Nanobody substitutions against an IPT/TIG domain

The target is an IPT/TIG domain-containing protein from Candidatus Nitrosotalea sp. TS, possibly represented here by a single domain. Its site comprises several stretches of strand and an adjoining loop. The binder is a 125-residue nanobody, numbered sequentially along the chain. All structures and binding effects described here are predicted, not measured.

Target sequence: MTIQLDKSPPIYSTGSLVQISGTGAGQQVGVIISILASNSTLVTLDIQSTNRGDYSTEWLVPTSFSTGSYTVQVKTIVGTITTPITIQ

Starting nanobody: QVQLVESGGGSVQAGGSLRLSCAASGRTLGILAIAWFRQAPGKERENVAVIDFDGGTPYYAESVKGRFTISRDNAKNTVYLQMNSLKPEDTAVYYCAATVIIGRTSGHYVGRLYWGQGTQVTVSS

In the starting model, the binder's CDR3 loop pairs backbone to backbone with the target strand at Thr44, and its Arg112 forms a salt bridge with target Asp46. CDR2 meets the target's Pro62–Ser64 loop, while framework residues cover target Leu17. Each mutant is compared with the parent sequence, meaning the best design so far. Substitutions always refer to the binder.

Entry Gly55His/His108Tyr — predicted effect: neutral for binding. In CDR2, His55 only grazes target Thr63 and Ser64. In CDR3, Tyr108 keeps the histidine's packing against target Thr41 and Leu42 but replaces its hydrogen bond to Thr44 with simple contact, suggesting that this bond is dispensable. The parent sequence stays.

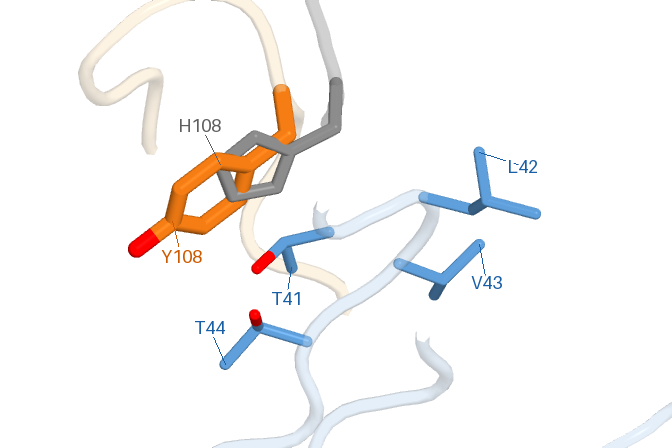
His108Tyr near target Thr41 to Thr44, with the old side chain gray, the new one orange and target residues blue. Throughout, dashed lines are the polar contacts of just the one model drawn; the discussion ignores those that don't recur across predictions.

Introduce Thr57Gln/Tyr59Ser and what you get is no appreciable shift in predicted binding. Both lie in CDR2. Position 57 bonds to target Thr63 through its backbone, which glutamine does equally well. Ser59 gives up the tyrosine's packing against target Gly15 at little apparent cost. Neither substitution is kept.

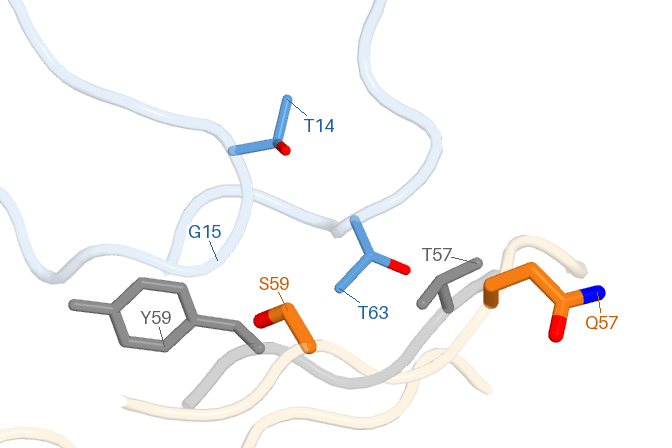
Thr57Gln and Tyr59Ser beside target Thr14, Gly15 and Thr63.

Asp52Glu/Gly56Tyr is likely, relative to the parent sequence, to be detrimental to binding. The mutant cannot be placed reliably and is dropped. In the parent, CDR2's Asp52 rests against target Pro62 and Thr63 and hydrogen-bonds to the backbone and side chains of Thr63 and Ser64. A longer acid may overshoot these partners, although a ring in place of the small Gly56, beside Thr63, could also be responsible.

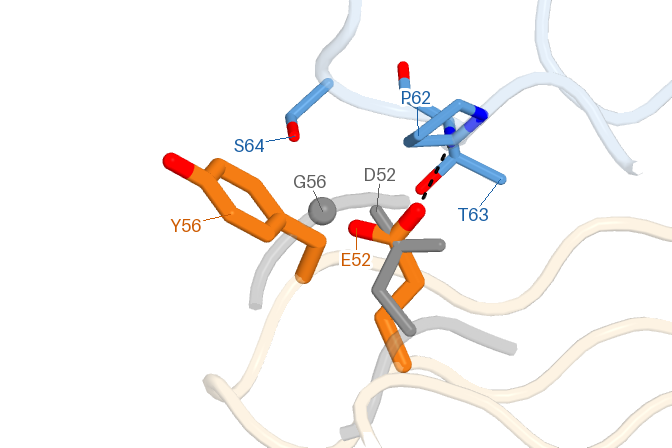
Asp52Glu and Gly56Tyr at target Pro62, Thr63 and Ser64.

Mutant Ala33Asp/Gly107His is classified as strongly affinity-enhancing in the prediction. In CDR1, Ala33 only brushes target Leu60, whereas Asp33 hydrogen-bonds to the backbone of Thr63. CDR3's His107 adds just a faint contact with target Leu42. Binder Leu32 now meets Pro62, and Tyr109 gains hydrogen bonds to the Leu42 backbone and to Trp59, while Asp52 loses its Pro62 contact and its bonds to the loop backbone. A carboxylate suits an exposed backbone amide, making Asp33 a plausible contributor, but neither substitution is isolated. This becomes the parent sequence.

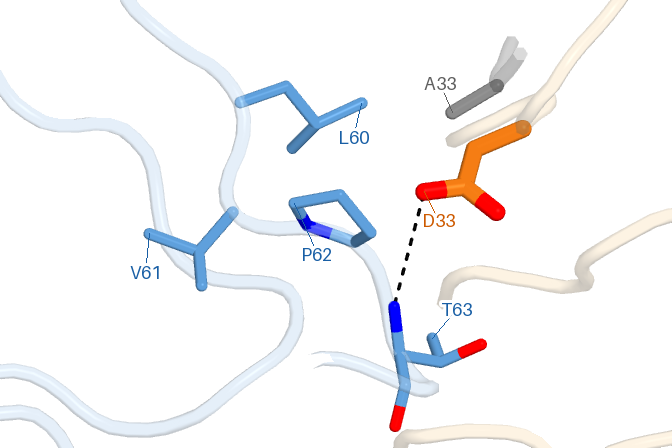
Ala33Asp beside target Leu60, Val61, Pro62 and Thr63.

Entry Thr99Asp/Tyr109Asp — predicted effect: strongly unfavorable for binding. No dependable complex emerges, and the parent stays. In its CDR3, Tyr109 pairs with the backbone of target Leu42 and Thr44, lies against Val43 and Pro62, and bonds to Trp59; Thr99 skims Leu60. Both substitutions bring charge toward largely nonpolar surface, which is probably costly.

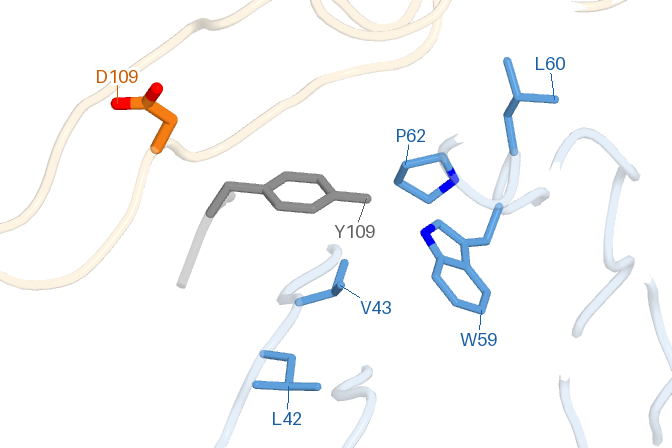
Tyr109Asp laid onto the earlier design's pose, with target Leu42, Val43, Trp59, Leu60 and Pro62.

Introduce Asp54Glu/Tyr109Gly and predicted binding declines steeply, leaving the binder's position uncertain. CDR2's Asp54 has no stable target contact to lose, so suspicion falls on Gly109, which removes the ring lying against target Val43 and Pro62 and may loosen CDR3. The mutant is discarded.

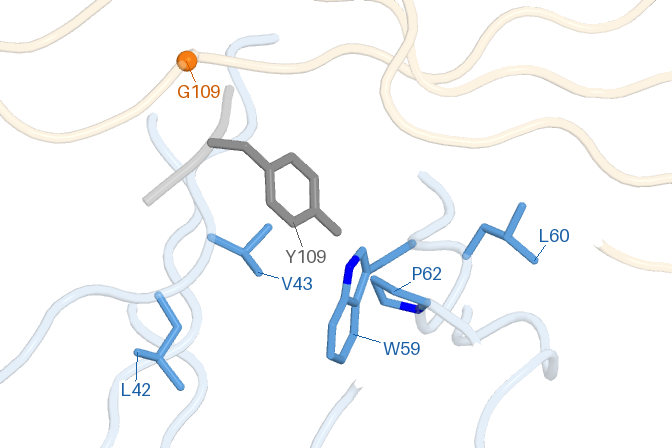
Tyr109Gly with target Leu42, Val43, Trp59, Leu60 and Pro62.

Tyr59Glu/Tyr109Phe is likely to be highly detrimental to binding. It yields no trustworthy model and is not kept. Phenylalanine retains the ring at 109 but lacks the hydroxyl, a possible partner for target Trp59. Glu59, however, also introduces charge where the binder lightly touches target Thr14, Gly15 and Thr63, so the hydroxyl's importance remains an inference.

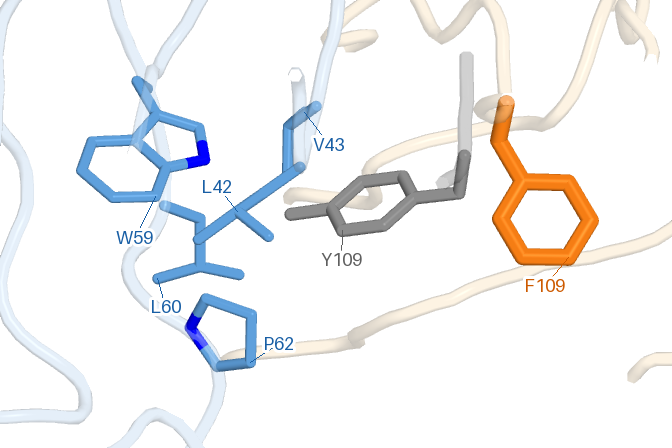
Tyr109Phe near target Val43, Trp59 and Pro62.

Mutant Gly111Leu/Leu113Phe is classified as affinity-enhancing by prediction. Position 111 of CDR3 now pairs with the backbone of target Asp46 as well as Thr44, and binder Arg112 gains a bond to the Asp46 backbone. Leu113 lies against target Glu58 and Leu60; Phe113 lies against Glu58 and Leu17. Longer strand pairing and a broader hydrophobic side chain may together outweigh the losses, which include binder Arg45's salt bridge to Glu58 and Leu32's contact with Pro62. Both substitutions enter the parent sequence.

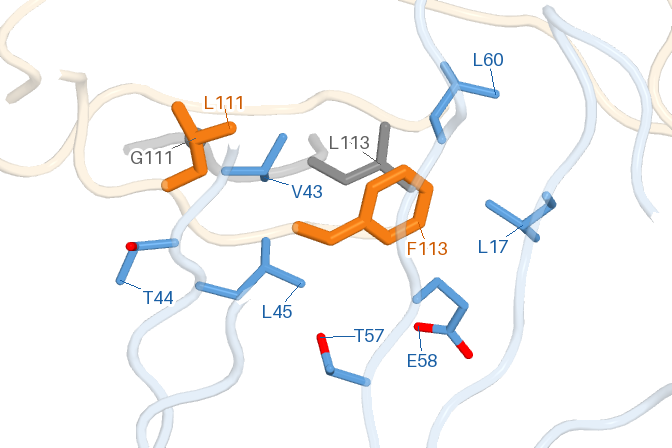
Gly111Leu and Leu113Phe with target Leu17, Thr44, Leu45, Glu58 and Leu60.

Entry Tyr109Leu/Phe113Leu — predicted effect: unfavorable for binding. Tyr109 only grazes target Thr44 in this parent, and Leu109 actually gains a backbone bond there. However, Leu113 keeps Glu58 without reaching target Leu17, and binder Leu111 loses its pairing with Asp46. This fits a role for the ring at 113, without excluding one for Tyr109. The parent stays.

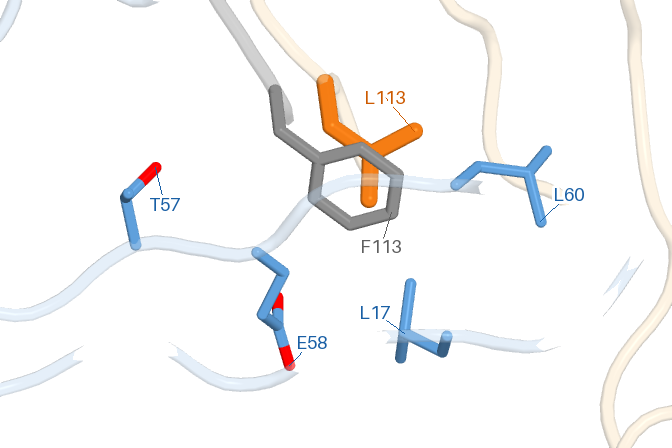
Phe113Leu facing target Leu17, Thr57, Glu58 and Leu60.

Introduce Asp52Ser/Arg112Lys and what you get is a large predicted decline in binding. Lys112 keeps the positive charge but loses arginine's hydrogen bond to the target Asp46 backbone, suggesting that charge alone is insufficient. Asp52 only lightly touches target Thr63 and Ser64 in this parent, and Ser52 retains just the Thr63 contact. With a few contacts gained elsewhere, these changes do not fully explain the size of the drop. Neither substitution is kept.

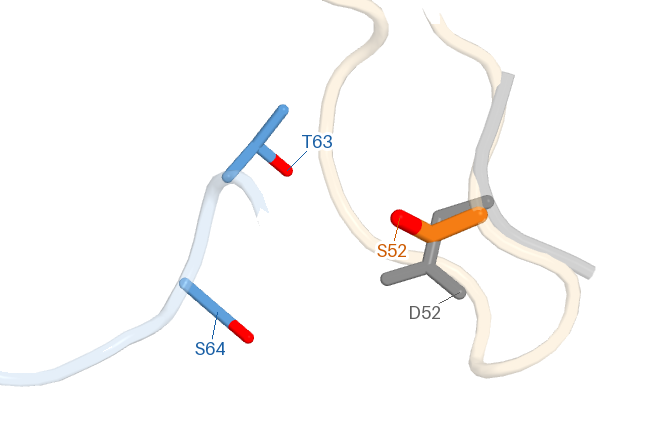
Asp52Ser beside target Thr63 and Ser64.

Tyr59Asn/Leu111Ser is likely to be about neutral for binding. Asn59 turns marginal contacts into a hydrogen bond with the target Thr14 backbone and packing against Thr63. Ser111 preserves the pairing with target Thr44 and Asp46 and adds a bond to the Thr44 backbone. The pairing evidently does not require leucine, and the new polar contacts bring no net gain, perhaps because they only replace bonds to water. The parent stays.

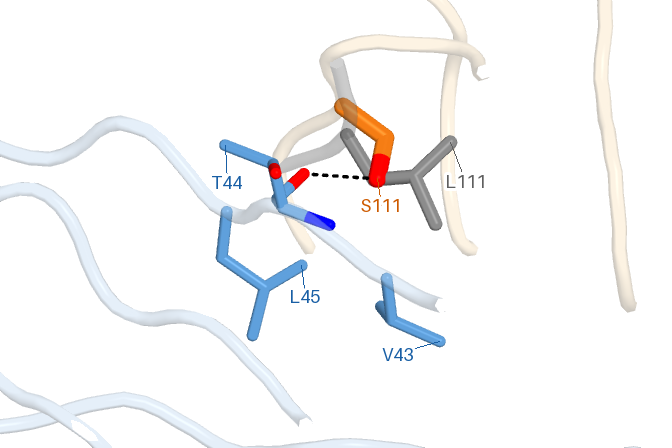
Leu111Ser along target Val43, Thr44 and Leu45.

Mutant His108Asn/Val110Tyr falls in the predicted affinity-enhancing class. Asn108 gives up the histidine's contacts with target Thr41, Val43 and Thr44. Where Val110 hardly reaches the strand, Tyr110 lies across target Thr44 and Asp46. Elsewhere, binder Asp33 gains contact with Pro62, Ala35 with Leu60, and Asp52 a bond to Ser64. A broad ring covering the strand is the more obvious source of the gain, though it is not tested alone. This becomes the parent sequence.

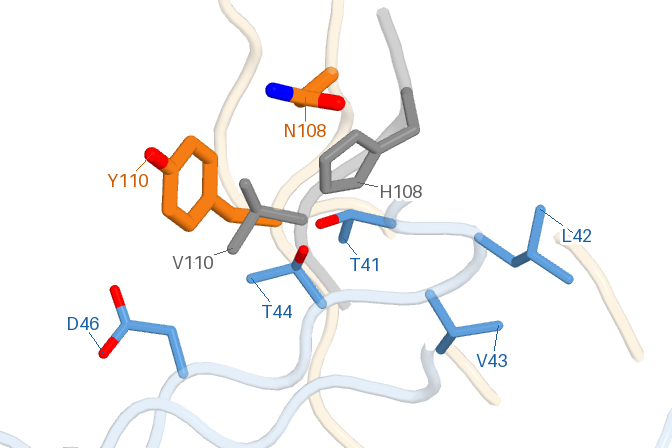
His108Asn and Val110Tyr along target Thr41 to Thr44 and Asp46.

Entry Tyr109Leu/Phe113Leu, now on the updated parent — predicted effect: strongly unfavorable for binding. This time the pair gives no reliable binding geometry. The parent's Phe113 spans target Leu17, Glu58 and Leu60, a patch that leucine probably covers less well, while Tyr109 still only brushes Thr44. The mutant is dropped.

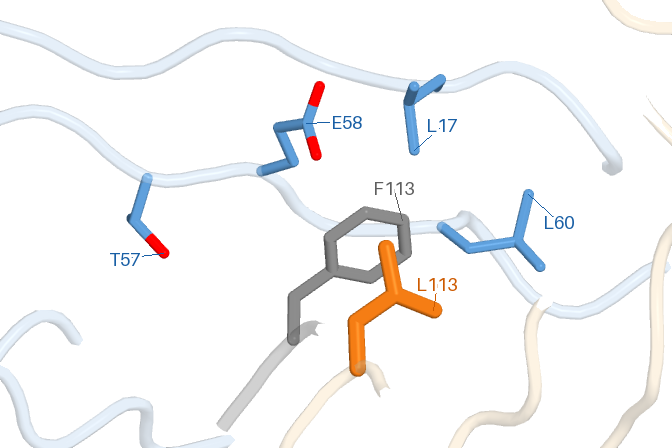
Phe113Leu at the target patch of Leu17, Thr57, Glu58 and Leu60.

Introduce Tyr109Leu/Leu111Tyr and predicted binding declines. Position 109 skims target Thr44 with either side chain. Tyr111 maintains the backbone pairing with target Thr44 and Asp46 but loses leucine's packing against Leu45. The ring may fit poorly there, or Tyr109 may support CDR3 in a way its target contacts do not show. The parent stays.

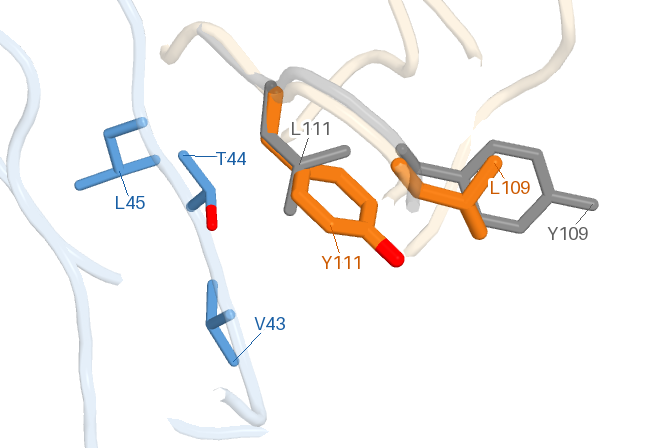
Tyr109Leu and Leu111Tyr beside target Val43, Thr44 and Leu45.

His107Asn/Phe113Leu is likely to be highly detrimental to binding. The complex is poorly defined, and the mutant is set aside. His107 has no persistent target contact in the parent, so the simplest reading is that removing the ring from target Leu17, Glu58 and Leu60 hurts even with Tyr109 intact. An effect of Asn107 on loop shape remains possible.

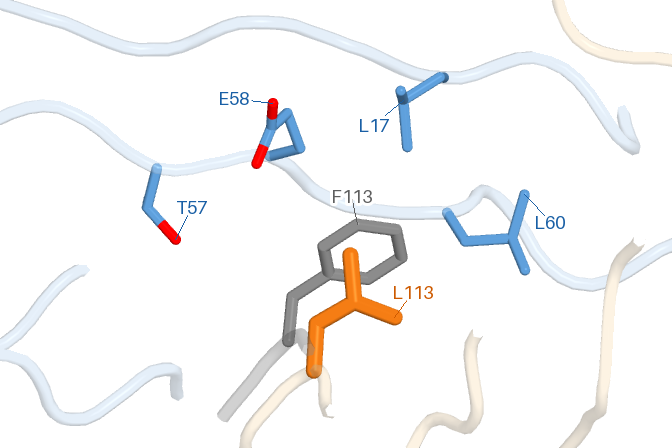
Phe113Leu next to target Leu17, Glu58 and Leu60.

Mutant Asp52Tyr/Leu111Met is classified as strongly affinity-reducing in the prediction, with no credible placement. In this parent, Asp52 again bonds extensively to target Thr63 and Ser64, an arrangement that a bulky tyrosine is unlikely to reproduce. Methionine looks the milder change, since it could keep the backbone pairing and hydrophobic contact with target Leu45, but its share is unknown. Neither is kept.

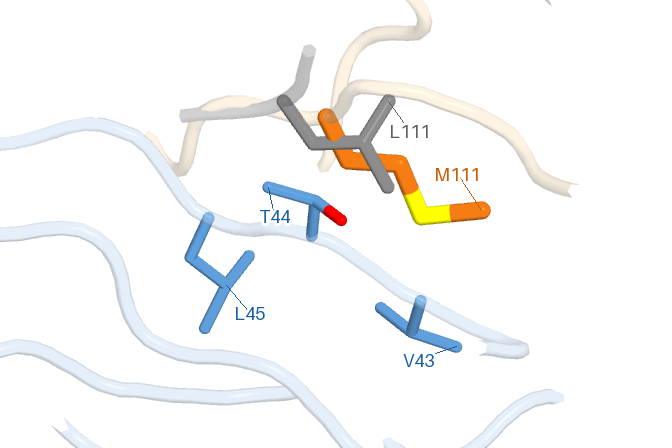
Leu111Met alongside target Val43, Thr44 and Leu45.

Entry Tyr59Gly/Thr99Phe — predicted effect: strongly unfavorable for binding. The model does not settle on a convincing complex. The parent's Tyr59 only grazes target Gly15 and Thr63, and Thr99 grazes Leu60, so lost contacts explain little. Phe99 may crowd the Leu60 region, or glycine may destabilize CDR2. The parent stays.

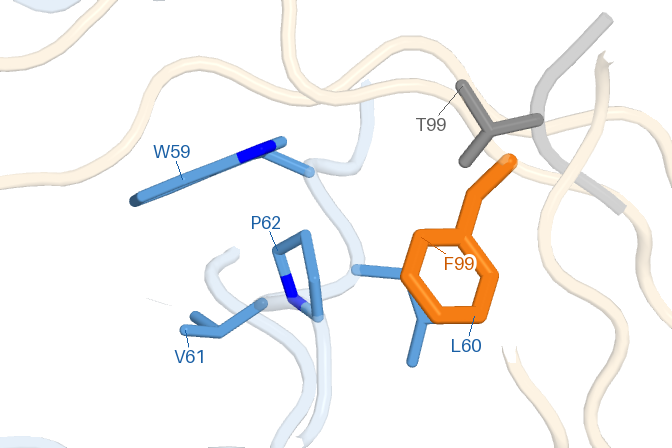
Thr99Phe laid onto the earlier design's pose, near target Trp59, Leu60, Val61 and Pro62.

Introduce Tyr109Asn/Phe113Ala and what you get is a sharp fall in predicted binding, with no reliable docked arrangement. Alanine is too small to cover target Leu17, Glu58 and Leu60, and Asn109 removes another CDR3 ring, one only marginally in contact with Thr44. Either could contribute, and the mutant is discarded.

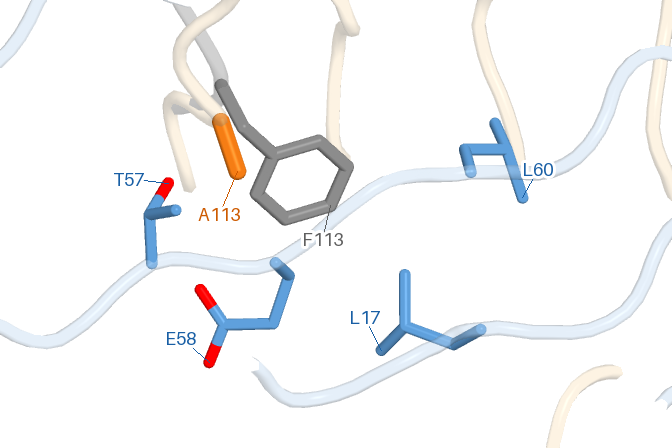
Phe113Ala laid onto the earlier design's pose, with target Leu17, Thr57, Glu58 and Leu60.

Asp33Asn/Asp52Thr is likely to be highly detrimental to binding, and its position on the target is unresolved. In the parent, Asp33 lies against target Leu60 and Pro62 while Asp52 bonds to Thr63 and Ser64. The substitutions preserve approximate size but remove both carboxylates, suggesting that this loop favors short, charged hydrogen-bond acceptors. The parent stays.

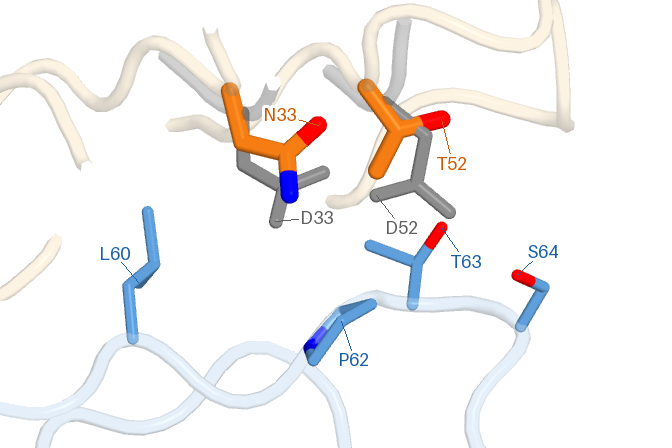
Asp33Asn and Asp52Thr laid onto the earlier design's pose, with target Leu60, Pro62, Thr63 and Ser64.

The best design overall is Ala33Asp/Gly107His/His108Asn/Val110Tyr/Gly111Leu/Leu113Phe. It is predicted to bind far better than the starting nanobody, with moderate confidence in the modelled interface.

Final nanobody: QVQLVESGGGSVQAGGSLRLSCAASGRTLGILDIAWFRQAPGKERENVAVIDFDGGTPYYAESVKGRFTISRDNAKNTVYLQMNSLKPEDTAVYYCAATVIIGRTSHNYYLRFYWGQGTQVTVSS

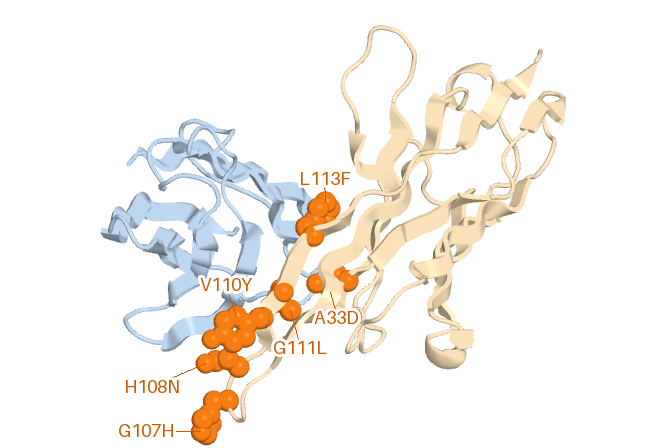
The whole final complex, with the target pale blue, the binder pale orange and side chains that differ from the start as orange spheres.

Along the target's Thr44–Asp46 strand, the predictions favor backbone pairing through binder position 111, where leucine or serine serves, flanked by a broad Tyr110 and by Arg112 bonding to the Asp46 backbone. Over target Leu17, Glu58 and Leu60 they favor the aromatic Phe113, with framework Phe37 and Trp115 also covering Leu17, and the small hydrophobic Ala35 and Val50 against Leu60. At the Pro62–Ser64 loop they favor short acidic side chains, Asp33 and especially the hydrogen-bonding Asp52.

Binder positions 55, 57 and 108 tolerate the changes tried, and 59 accepts serine or asparagine. Because substitutions come in pairs, individual blame is uncertain, but the predictions argue against replacing Asp52, shrinking Phe113, swapping Arg112 for lysine, or putting charge or bulk at 99. They also favor keeping Tyr109: every mutant lacking it fares worse, even when its modelled contact with the target is slight.